# Side-chain replacements in a minibinder against a plant invertase/pectin methylesterase inhibitor

The starting design was a helical minibinder of 84 residues, set against a largely helical face of a plant invertase/pectin methylesterase inhibitor from Trifolieae.

Target sequence: MVSDILQNATNTLNYIQVLVSQTKDLQLQRKLSICAETYIPLVKTVLPQAIDSINQKKYGLAAYSMVYIGKEIDSCNKQFSSSPLGDRTSFLHKLLDIAAAILKQLISG

Starting design: SISKAMNSYIDFESLFKILKFFIDPAKKNGPTEKEADEFLDLYFFGKYLLQNSKDLSPEEKKELEELLKEVEDYLDENYEELVQ

This is the structural model for those sequences.
Amino acid sequence: MVSDILQNATNTLNYIQVLVSQTKDLQLQRKLSICAETYIPLVKTVLPQAIDSINQKKYGLAAYSMVYIGKEIDSCNKQFSSSPLGDRTSFLHKLLDIAAAILKQLISG
Amino acid sequence: SISKAMNSYIDFESLFKILKFFIDPAKKNGPTEKEADEFLDLYFFGKYLLQNSKDLSPEEKKELEELLKEVEDYLDENYEELVQ
């Protein structure tokens, strides 16, 4: 589940970087670059650390990491009146919500 | 965000002091949700520094690793309070 989230976040980052390279509107390009800067640490650090947390049975930390990632994705997406990432961010947020719910169940045993 | 922490130019000593403040038992009033989000930003930034920094001495790396272990335990034990 969290590895699927990492894969989808990685695919979304790659898509953002393609859009940055192709976009000629400087204001849109700047907003997309901010989103790339948001996703890079999520892919390189936050999600790998969340996977490690699960392997150590630190389910509370992992659940909190899912909520955190959701807030970061939302902060990127709210820059746009009509987000070019819309469906991707909606699907990823759904995966994050499901993961957080499962991890919360594991805290209680 | 981690990006925000990186753009704010937080050095090792400042990061270390802030993280110790949040886990200090003498100031155990629990963070607000906003403070908790900022604490998690700094926690992940600390992990990023361990992975990527060339400027940390072996002693500084060891100190950061030990502090981040304490922070991990705090975050894990206090999840429900931190996300409320």

The binder's third helix lay across target Gln49, Tyr64 and Tyr68, while its fourth ran past target Lys58, Leu61 and Tyr64 toward Ile107. Its first helix met target Glu37 and Pro41. All structures and binding effects described here were computed, not measured.

## Q51S, D76E and L82Q

Binder Gln51 hydrogen-bonded to target Thr45, and binder Leu82 rested on target Tyr64. Binder Asp76 lay against target Lys58 and Leu61, bonding to the target backbone at Gly60 and Leu61. With these replacements, the binder was predicted to rank below the starting design.

Glu76 kept the backbone bonds, but Ser51 had no steady partner and Gln82 only grazed the tyrosine. Binder Asp73 also lost its salt bridge to target Lys58. Any of these losses could have contributed.

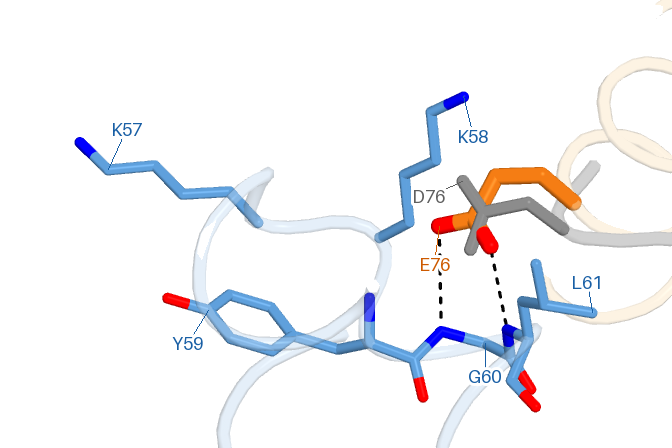
D76E beside target Lys58, Gly60 and Leu61, with the old side chain gray, the new one orange and target residues blue. Throughout, dashed lines are the polar contacts of just the one model drawn; the description keeps to bonds found in a majority of the models.

## E33Y and F44T

Binder Glu33 formed a salt bridge with target Lys71, and binder Phe44 nestled against target Val46, Gln49 and Tyr68. Carrying both replacements, the binder was expected to bind less readily.

It could not be placed reliably on the target. Removing a charge pair and shrinking a central aromatic side chain were both plausible causes.

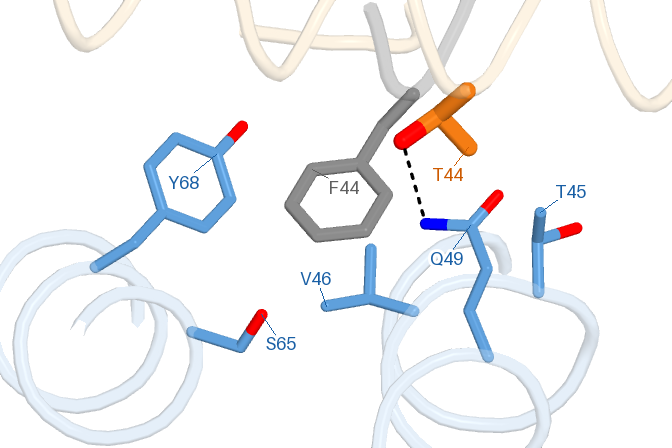
F44T near target Val46, Gln49 and Tyr68.

## Y43N and Y79Q

Binder Tyr43 leaned on target Gln49. Binder Tyr79 covered target Gly60, Ala63, Tyr64, Lys104 and Ile107, and hydrogen-bonded to that lysine. In this binder, the pair sharply reduced predicted binding.

No dependable pose emerged. Two small amides probably could not cover the surface that the rings had occupied.

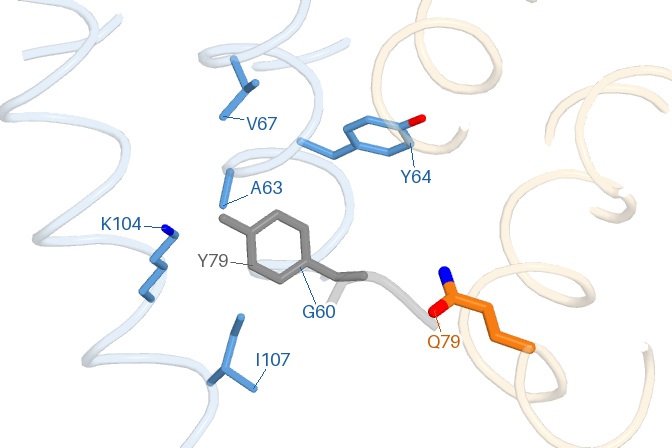
Y79Q near target Tyr64, Lys104 and Ile107, with the variant overlaid on the earlier design's pose.

## K47L and L82I

Binder Lys47 lay against target Gln49, and binder Leu82 against target Tyr64. Compared with the starting design, this variant was equivalent in predicted binding.

Both new residues kept the same partners, suggesting that a hydrocarbon side chain sufficed for these contacts. Neither replacement was retained.

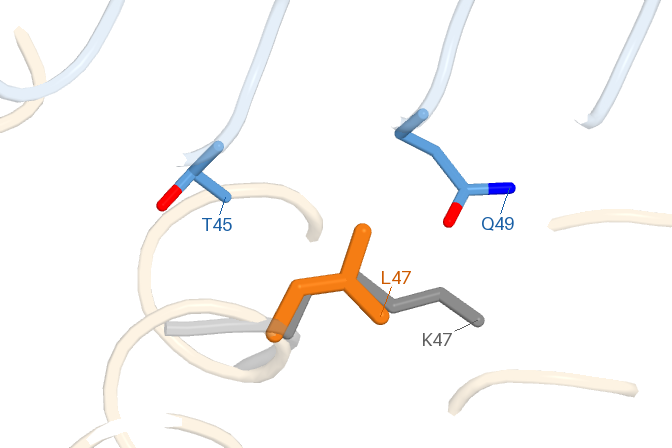
K47L near target Thr45 and Gln49.

## S1Q, L75Y and V83A

Binder Ser1 only brushed target Tyr68 and Glu72. Binder Leu75 touched target Leu61 and Tyr64, and binder Val83 touched the same tyrosine. With all three replaced, the binder was predicted to rank far below the starting design.

Its placement was uncertain. Tyr75 may have crowded the interface, or Ala83 may have left a gap.

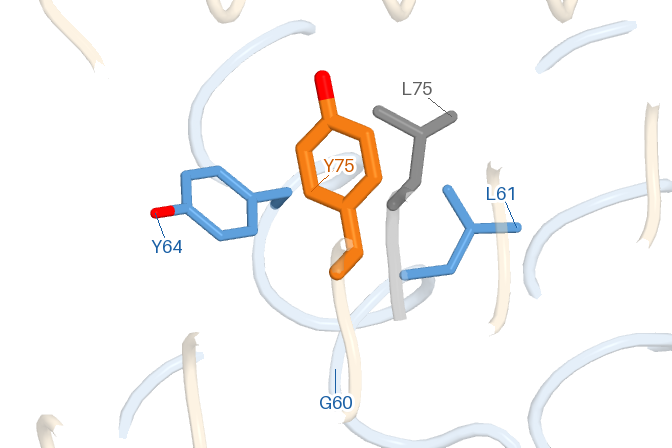
L75Y near target Leu61 and Tyr64.

## D41E, K47R and L82M

Binder Asp41 sat against target Tyr68 and hydrogen-bonded to it, close to the like charge of target Glu72. Binder Lys47 and Leu82 touched target Gln49 and Tyr64, respectively. So modified, the binder was predicted to bind more readily, and it became the working design.

All three residues kept their partners, while binder Gln51 lost its bond to target Thr45. The longer side chains may have fitted more comfortably, but the contacts did not explain the gain.

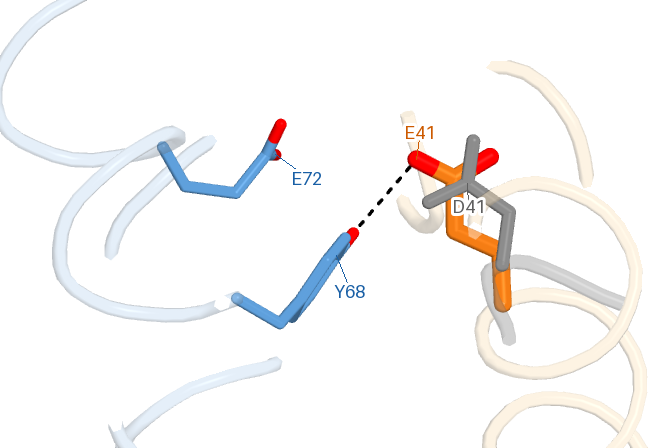
D41E beside target Tyr68 and Glu72.

## R47L and L75I

Binder Arg47 rested on target Gln49, and binder Leu75 on target Leu61. Together, these replacements reduced predicted binding.

Both contacts survived and new ones formed around target Thr45, but binder Glu41 lost its bond to target Tyr68 and binder Tyr43 left target Leu61. Leu47 had been tolerated earlier, which cast some suspicion on the branching of Ile75, although leucine here displaced arginine rather than lysine.

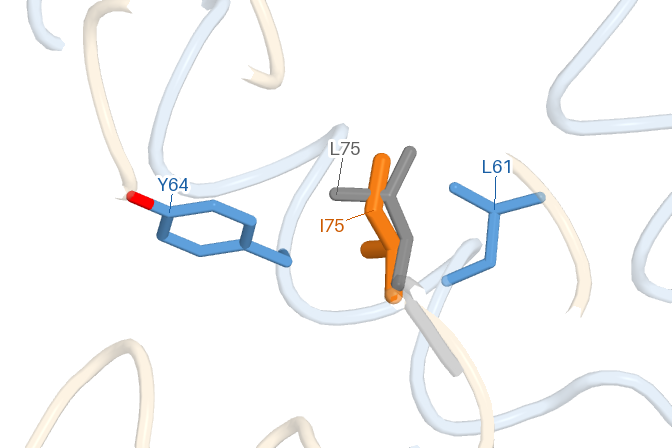
L75I near target Leu61 and Tyr64.

## D37E and Y79L

Binder Asp37 hydrogen-bonded to target Tyr64 and paired with target Lys71. Binder Tyr79 by now only skimmed target Tyr64. Against the working design, predicted binding was about equal.

Glu37 kept a bond to the tyrosine and the salt bridge, while Leu79 settled against target Leu61 and Tyr64. Position 79 apparently did not need a ring in this setting. The working design stayed unchanged.

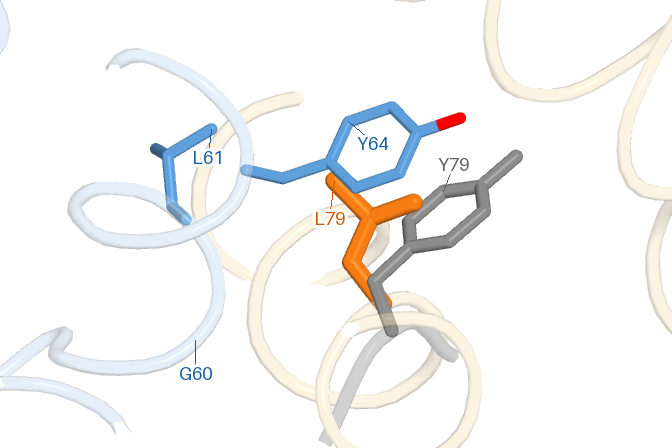
Y79L near target Gly60, Leu61 and Tyr64.

## L40K and F44W

Binder Leu40 lay against target Tyr64 and Tyr68, and binder Phe44 against target Val46 and Gln49. With these replacements, the binder was expected to rank far below the working design.

The prediction yielded no trustworthy pose. Burying a charge against the tyrosines would probably be costly, and tryptophan may have been too bulky next door.

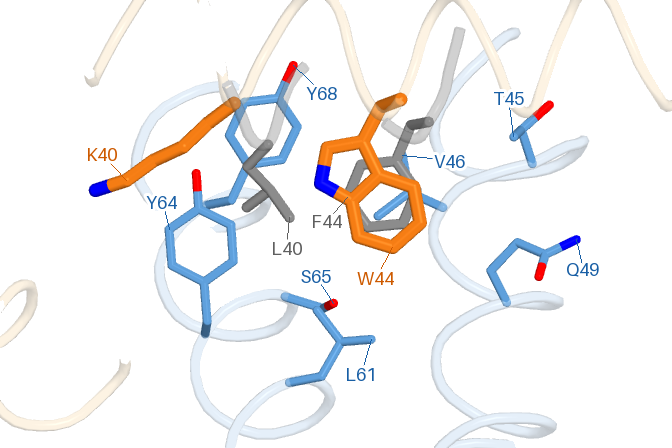
F44W and L40K near target Val46, Gln49, Tyr64 and Tyr68.

## I2L and P25S

Binder Ile2 touched target Pro41, while binder Pro25, in the second helix, had no lasting target contact. Bearing this pair, the binder was predicted to bind more readily, and both replacements entered the working design.

Leu2 reached target Thr45 as well as Pro41, and its backbone bonded to target Tyr68. Binder Phe44 gained contact with target Ser65. Leucine may have seated the first helix better, though Ser25, still without a partner, could have helped by relieving a helix of its proline.

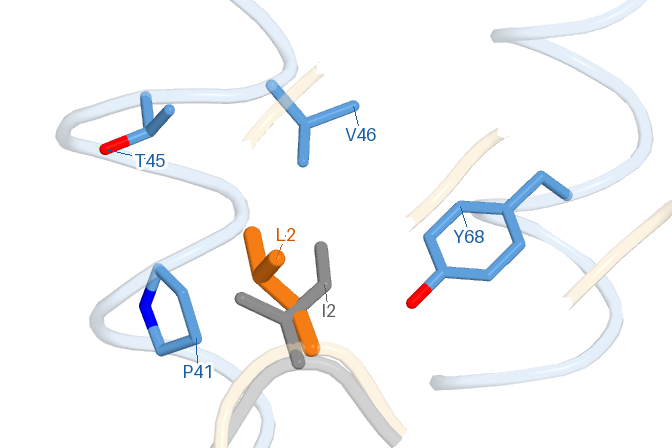
I2L near target Pro41, Thr45 and Tyr68.

## D73E and D76Q

Binder Asp73 paired with target Lys58. Binder Asp76 lay against target Lys58 and Leu61 and bonded to the target backbone from Tyr59 to Leu61. In this binder, the replacements greatly weakened predicted binding.

Glu73 found no steady partner, and Gln76 merely touched the lysine. Binder Glu72 took over the salt bridge, so the missing backbone bonds seemed the likelier cause. A short carboxylate is well suited to backbone NH groups exposed at the start of a helix.

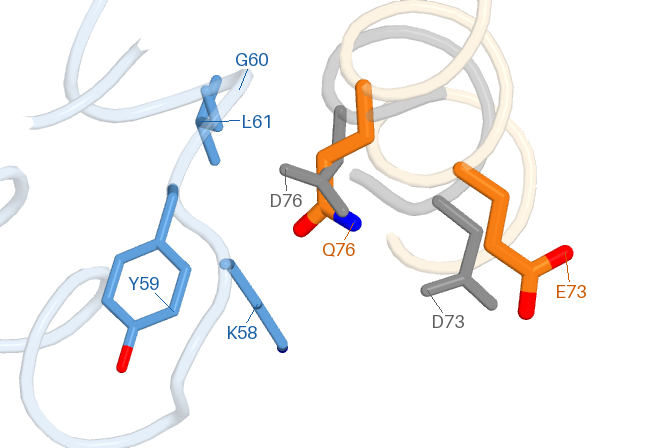
D76Q and D73E beside target Lys58, Tyr59, Gly60 and Leu61.

## F39L, R47Y and Y48W

Binder Phe39 had no regular target contact, and binder Tyr48 grazed target Thr45 and Gln49. Binder Arg47 touched target Gln49 and paired with target Asp52. Relative to the working design, predicted binding was much the same.

Tyr47 stayed on the glutamine without the salt bridge, and the other two residues remained peripheral. The charge pair seemed dispensable, although new contacts elsewhere may have compensated. The variant was not kept.

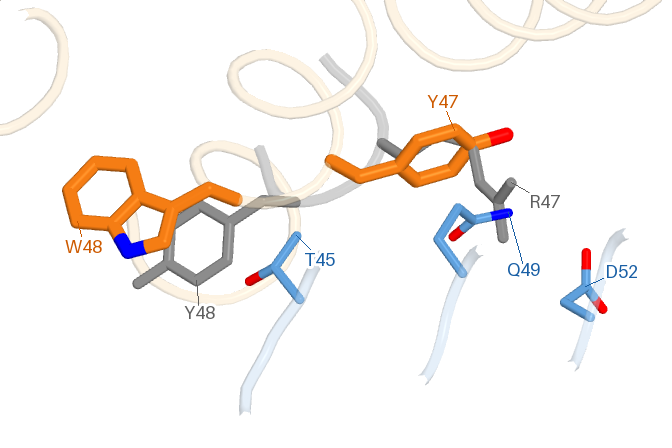
R47Y and Y48W near target Thr45, Gln49 and Asp52.

## E41I and F44Y

Binder Glu41 hydrogen-bonded to target Tyr68, while binder Phe44 touched target Val46, Gln49, Ser65 and Tyr68. With both replaced, the binder was predicted to rank below the working design.

Ile41 still touched the tyrosine but could not bond to it. Tyr44 gained a bond to target Ser65 and lost contact with target Tyr68, as did the backbone of binder Leu2. This looser hold on the tyrosine may have outweighed removing an acid from beside target Glu72.

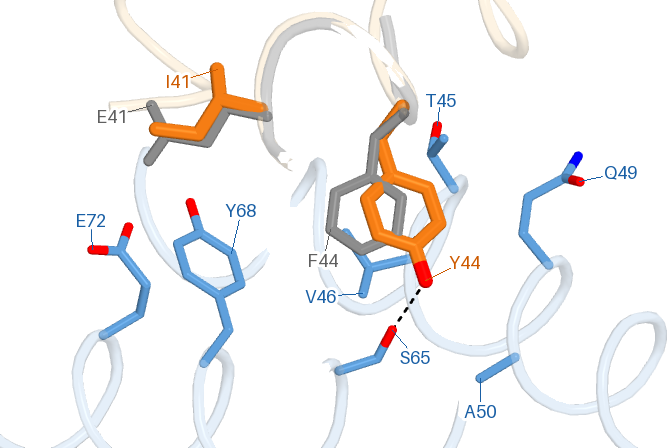
F44Y and E41I near target Val46, Ser65, Tyr68 and Glu72.

## Y43E and L75M

Binder Tyr43 and Leu75 both pressed on target Leu61. Carrying these replacements, the binder was expected to bind far less readily.

Met75 kept that contact and added target Tyr64, whereas Glu43 left the leucine and hardly reached target Gln49. Trading a ring for a charge beside a hydrophobic residue was the likelier problem, consistent with the earlier variant containing Y43N.

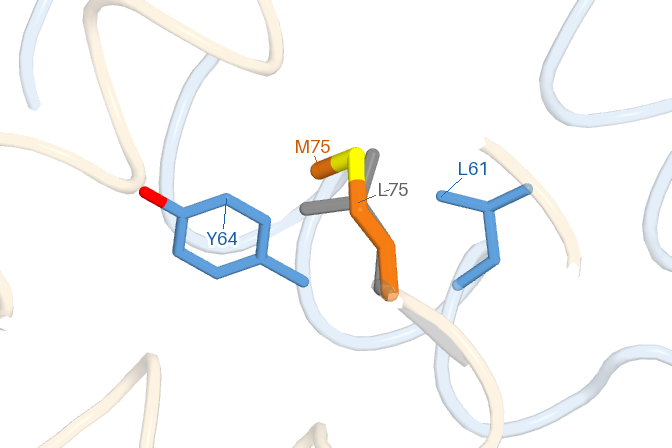
L75M near target Leu61 and Tyr64.

## L40M, F44I and R47I

Binder Leu40 touched target Tyr64 and Tyr68, binder Phe44 spanned target Val46, Gln49, Ser65 and Tyr68, and binder Arg47 met target Gln49 and Asp52. This combination lowered predicted binding.

Met40 added target Ser65, and both isoleucines reached target Thr45. However, Ile44 fell short of target Ser65 and Tyr68, and Ile47 gave up the salt bridge. Phenylalanine's shape may have mattered more than hydrophobicity alone.

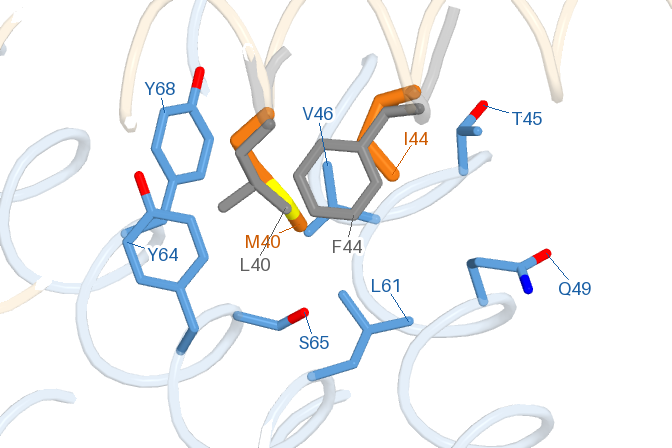
F44I and L40M near target Val46, Gln49, Tyr64 and Tyr68.

## Y48N and D76Q

Binder Tyr48 lightly touched target Thr45 and Gln49, while binder Asp76 held the target backbone from Tyr59 to Leu61. Against the working design, the variant was much weaker in predicted binding.

Asn48 remained marginal, and Gln76 touched only target Leu61. The pose shifted, and binder Leu2 lost its hold. Both variants containing Gln76 had lost the backbone bonds, strengthening the inference that Asp76 was an anchor.

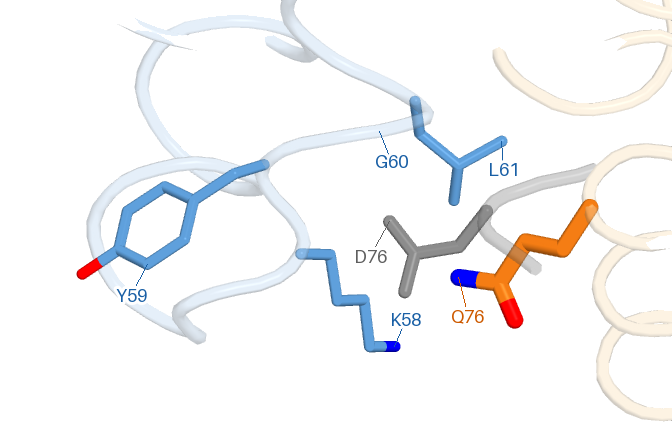
D76Q beside target Lys58, Tyr59, Gly60 and Leu61.

## E80Q and V83I

Binder Glu80 had no settled partner, and binder Val83 touched target Tyr64 and Val67. With these replacements, the binder was predicted to rank far above the working design, which it then replaced.

Gln80 met target Ile107, and Ile83 lay across target Gly60, Ala63, Tyr64 and Lys104, much of the patch originally covered by binder Tyr79. Isoleucine probably filled this shallow surface better, while a neutral amide may have suited the target's isoleucine better than an acid. Their separate contributions were unknown.

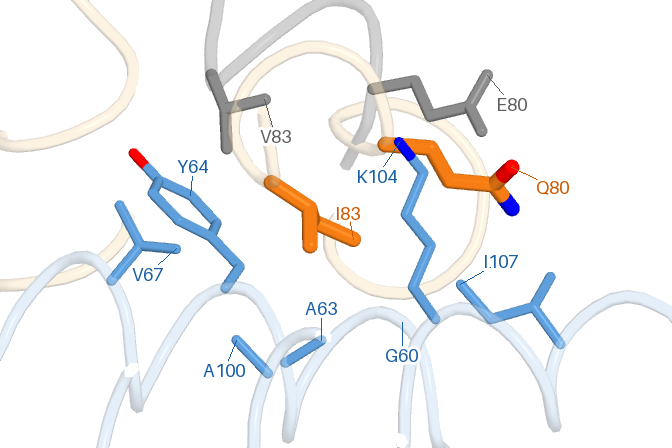
V83I and E80Q near target Ala63, Tyr64, Lys104 and Ile107, with the earlier binder overlaid on the variant's pose.

## E41S and L49M

Binder Glu41 lay against target Tyr68 and bonded to it, near target Glu72. Binder Leu49 made no steady target contact. So modified, the binder was predicted to bind much less readily.

Ser41 kept both interactions with the tyrosine, and Met49 had no target partner. Binder Ser3 left target Glu37, but the contacts hardly explained so large a drop. Serine's weaker helix preference, or altered packing within the binder, may have contributed.

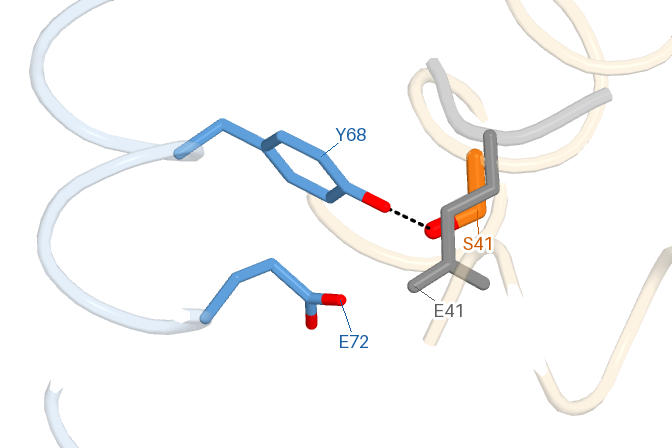
E41S beside target Tyr68 and Glu72.

## The final design

The best design carried I2L, P25S, D41E, K47R, E80Q, L82M and V83I. Its predicted binding was far better than that of the starting design, and its interface was modelled with confidence.

Final design: SLSKAMNSYIDFESLFKILKFFIDSAKKNGPTEKEADEFLELYFFGRYLLQNSKDLSPEEKKELEELLKEVEDYLDENYQEMIQ

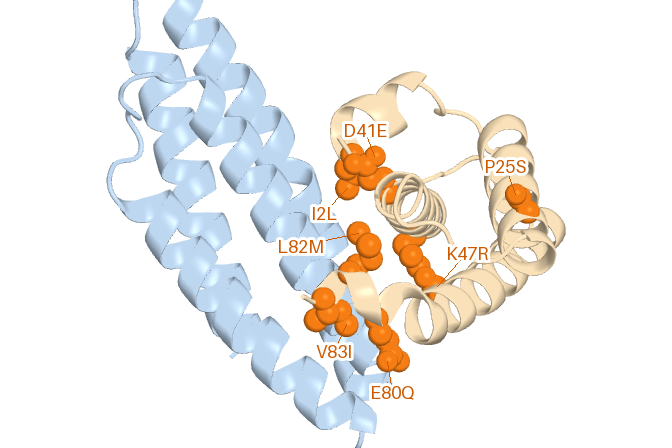
The whole final complex, with the target pale blue, the binder pale orange and side chains that differ from the start shown as orange spheres.

## What the predictions favored on this target

Because replacements came in groups, preferences at individual positions were inferences. The predictions favored hydrophobic cover over target Leu61, Tyr64 and Tyr68 and the neighbouring Val46 and Gln49, supplied by binder Leu40, Tyr43, Phe44 and Leu75. They also favored Ile83 with neutral Gln80 on the patch around target Ala63 and Ile107, and Leu2, introduced with Ser25, at target Pro41.

The favored polar anchors were binder Asp76 on the target backbone at Gly60 and Leu61, Asp73 at target Lys58, an acid at binder position 37 for target Tyr64 and Lys71, and Glu41 on target Tyr68. There was more latitude at binder position 47, at 79 for leucine, and at 82 among leucine, isoleucine and methionine.

The predictions argued against a charge at binder position 40, small polar or acidic residues at 43, and shrinking 83. Every variant that replaced binder Phe44, Leu75 or Asp76 fared worse, and dropping the acid at 41 brought no predicted benefit in either variant tried, despite the like charge nearby.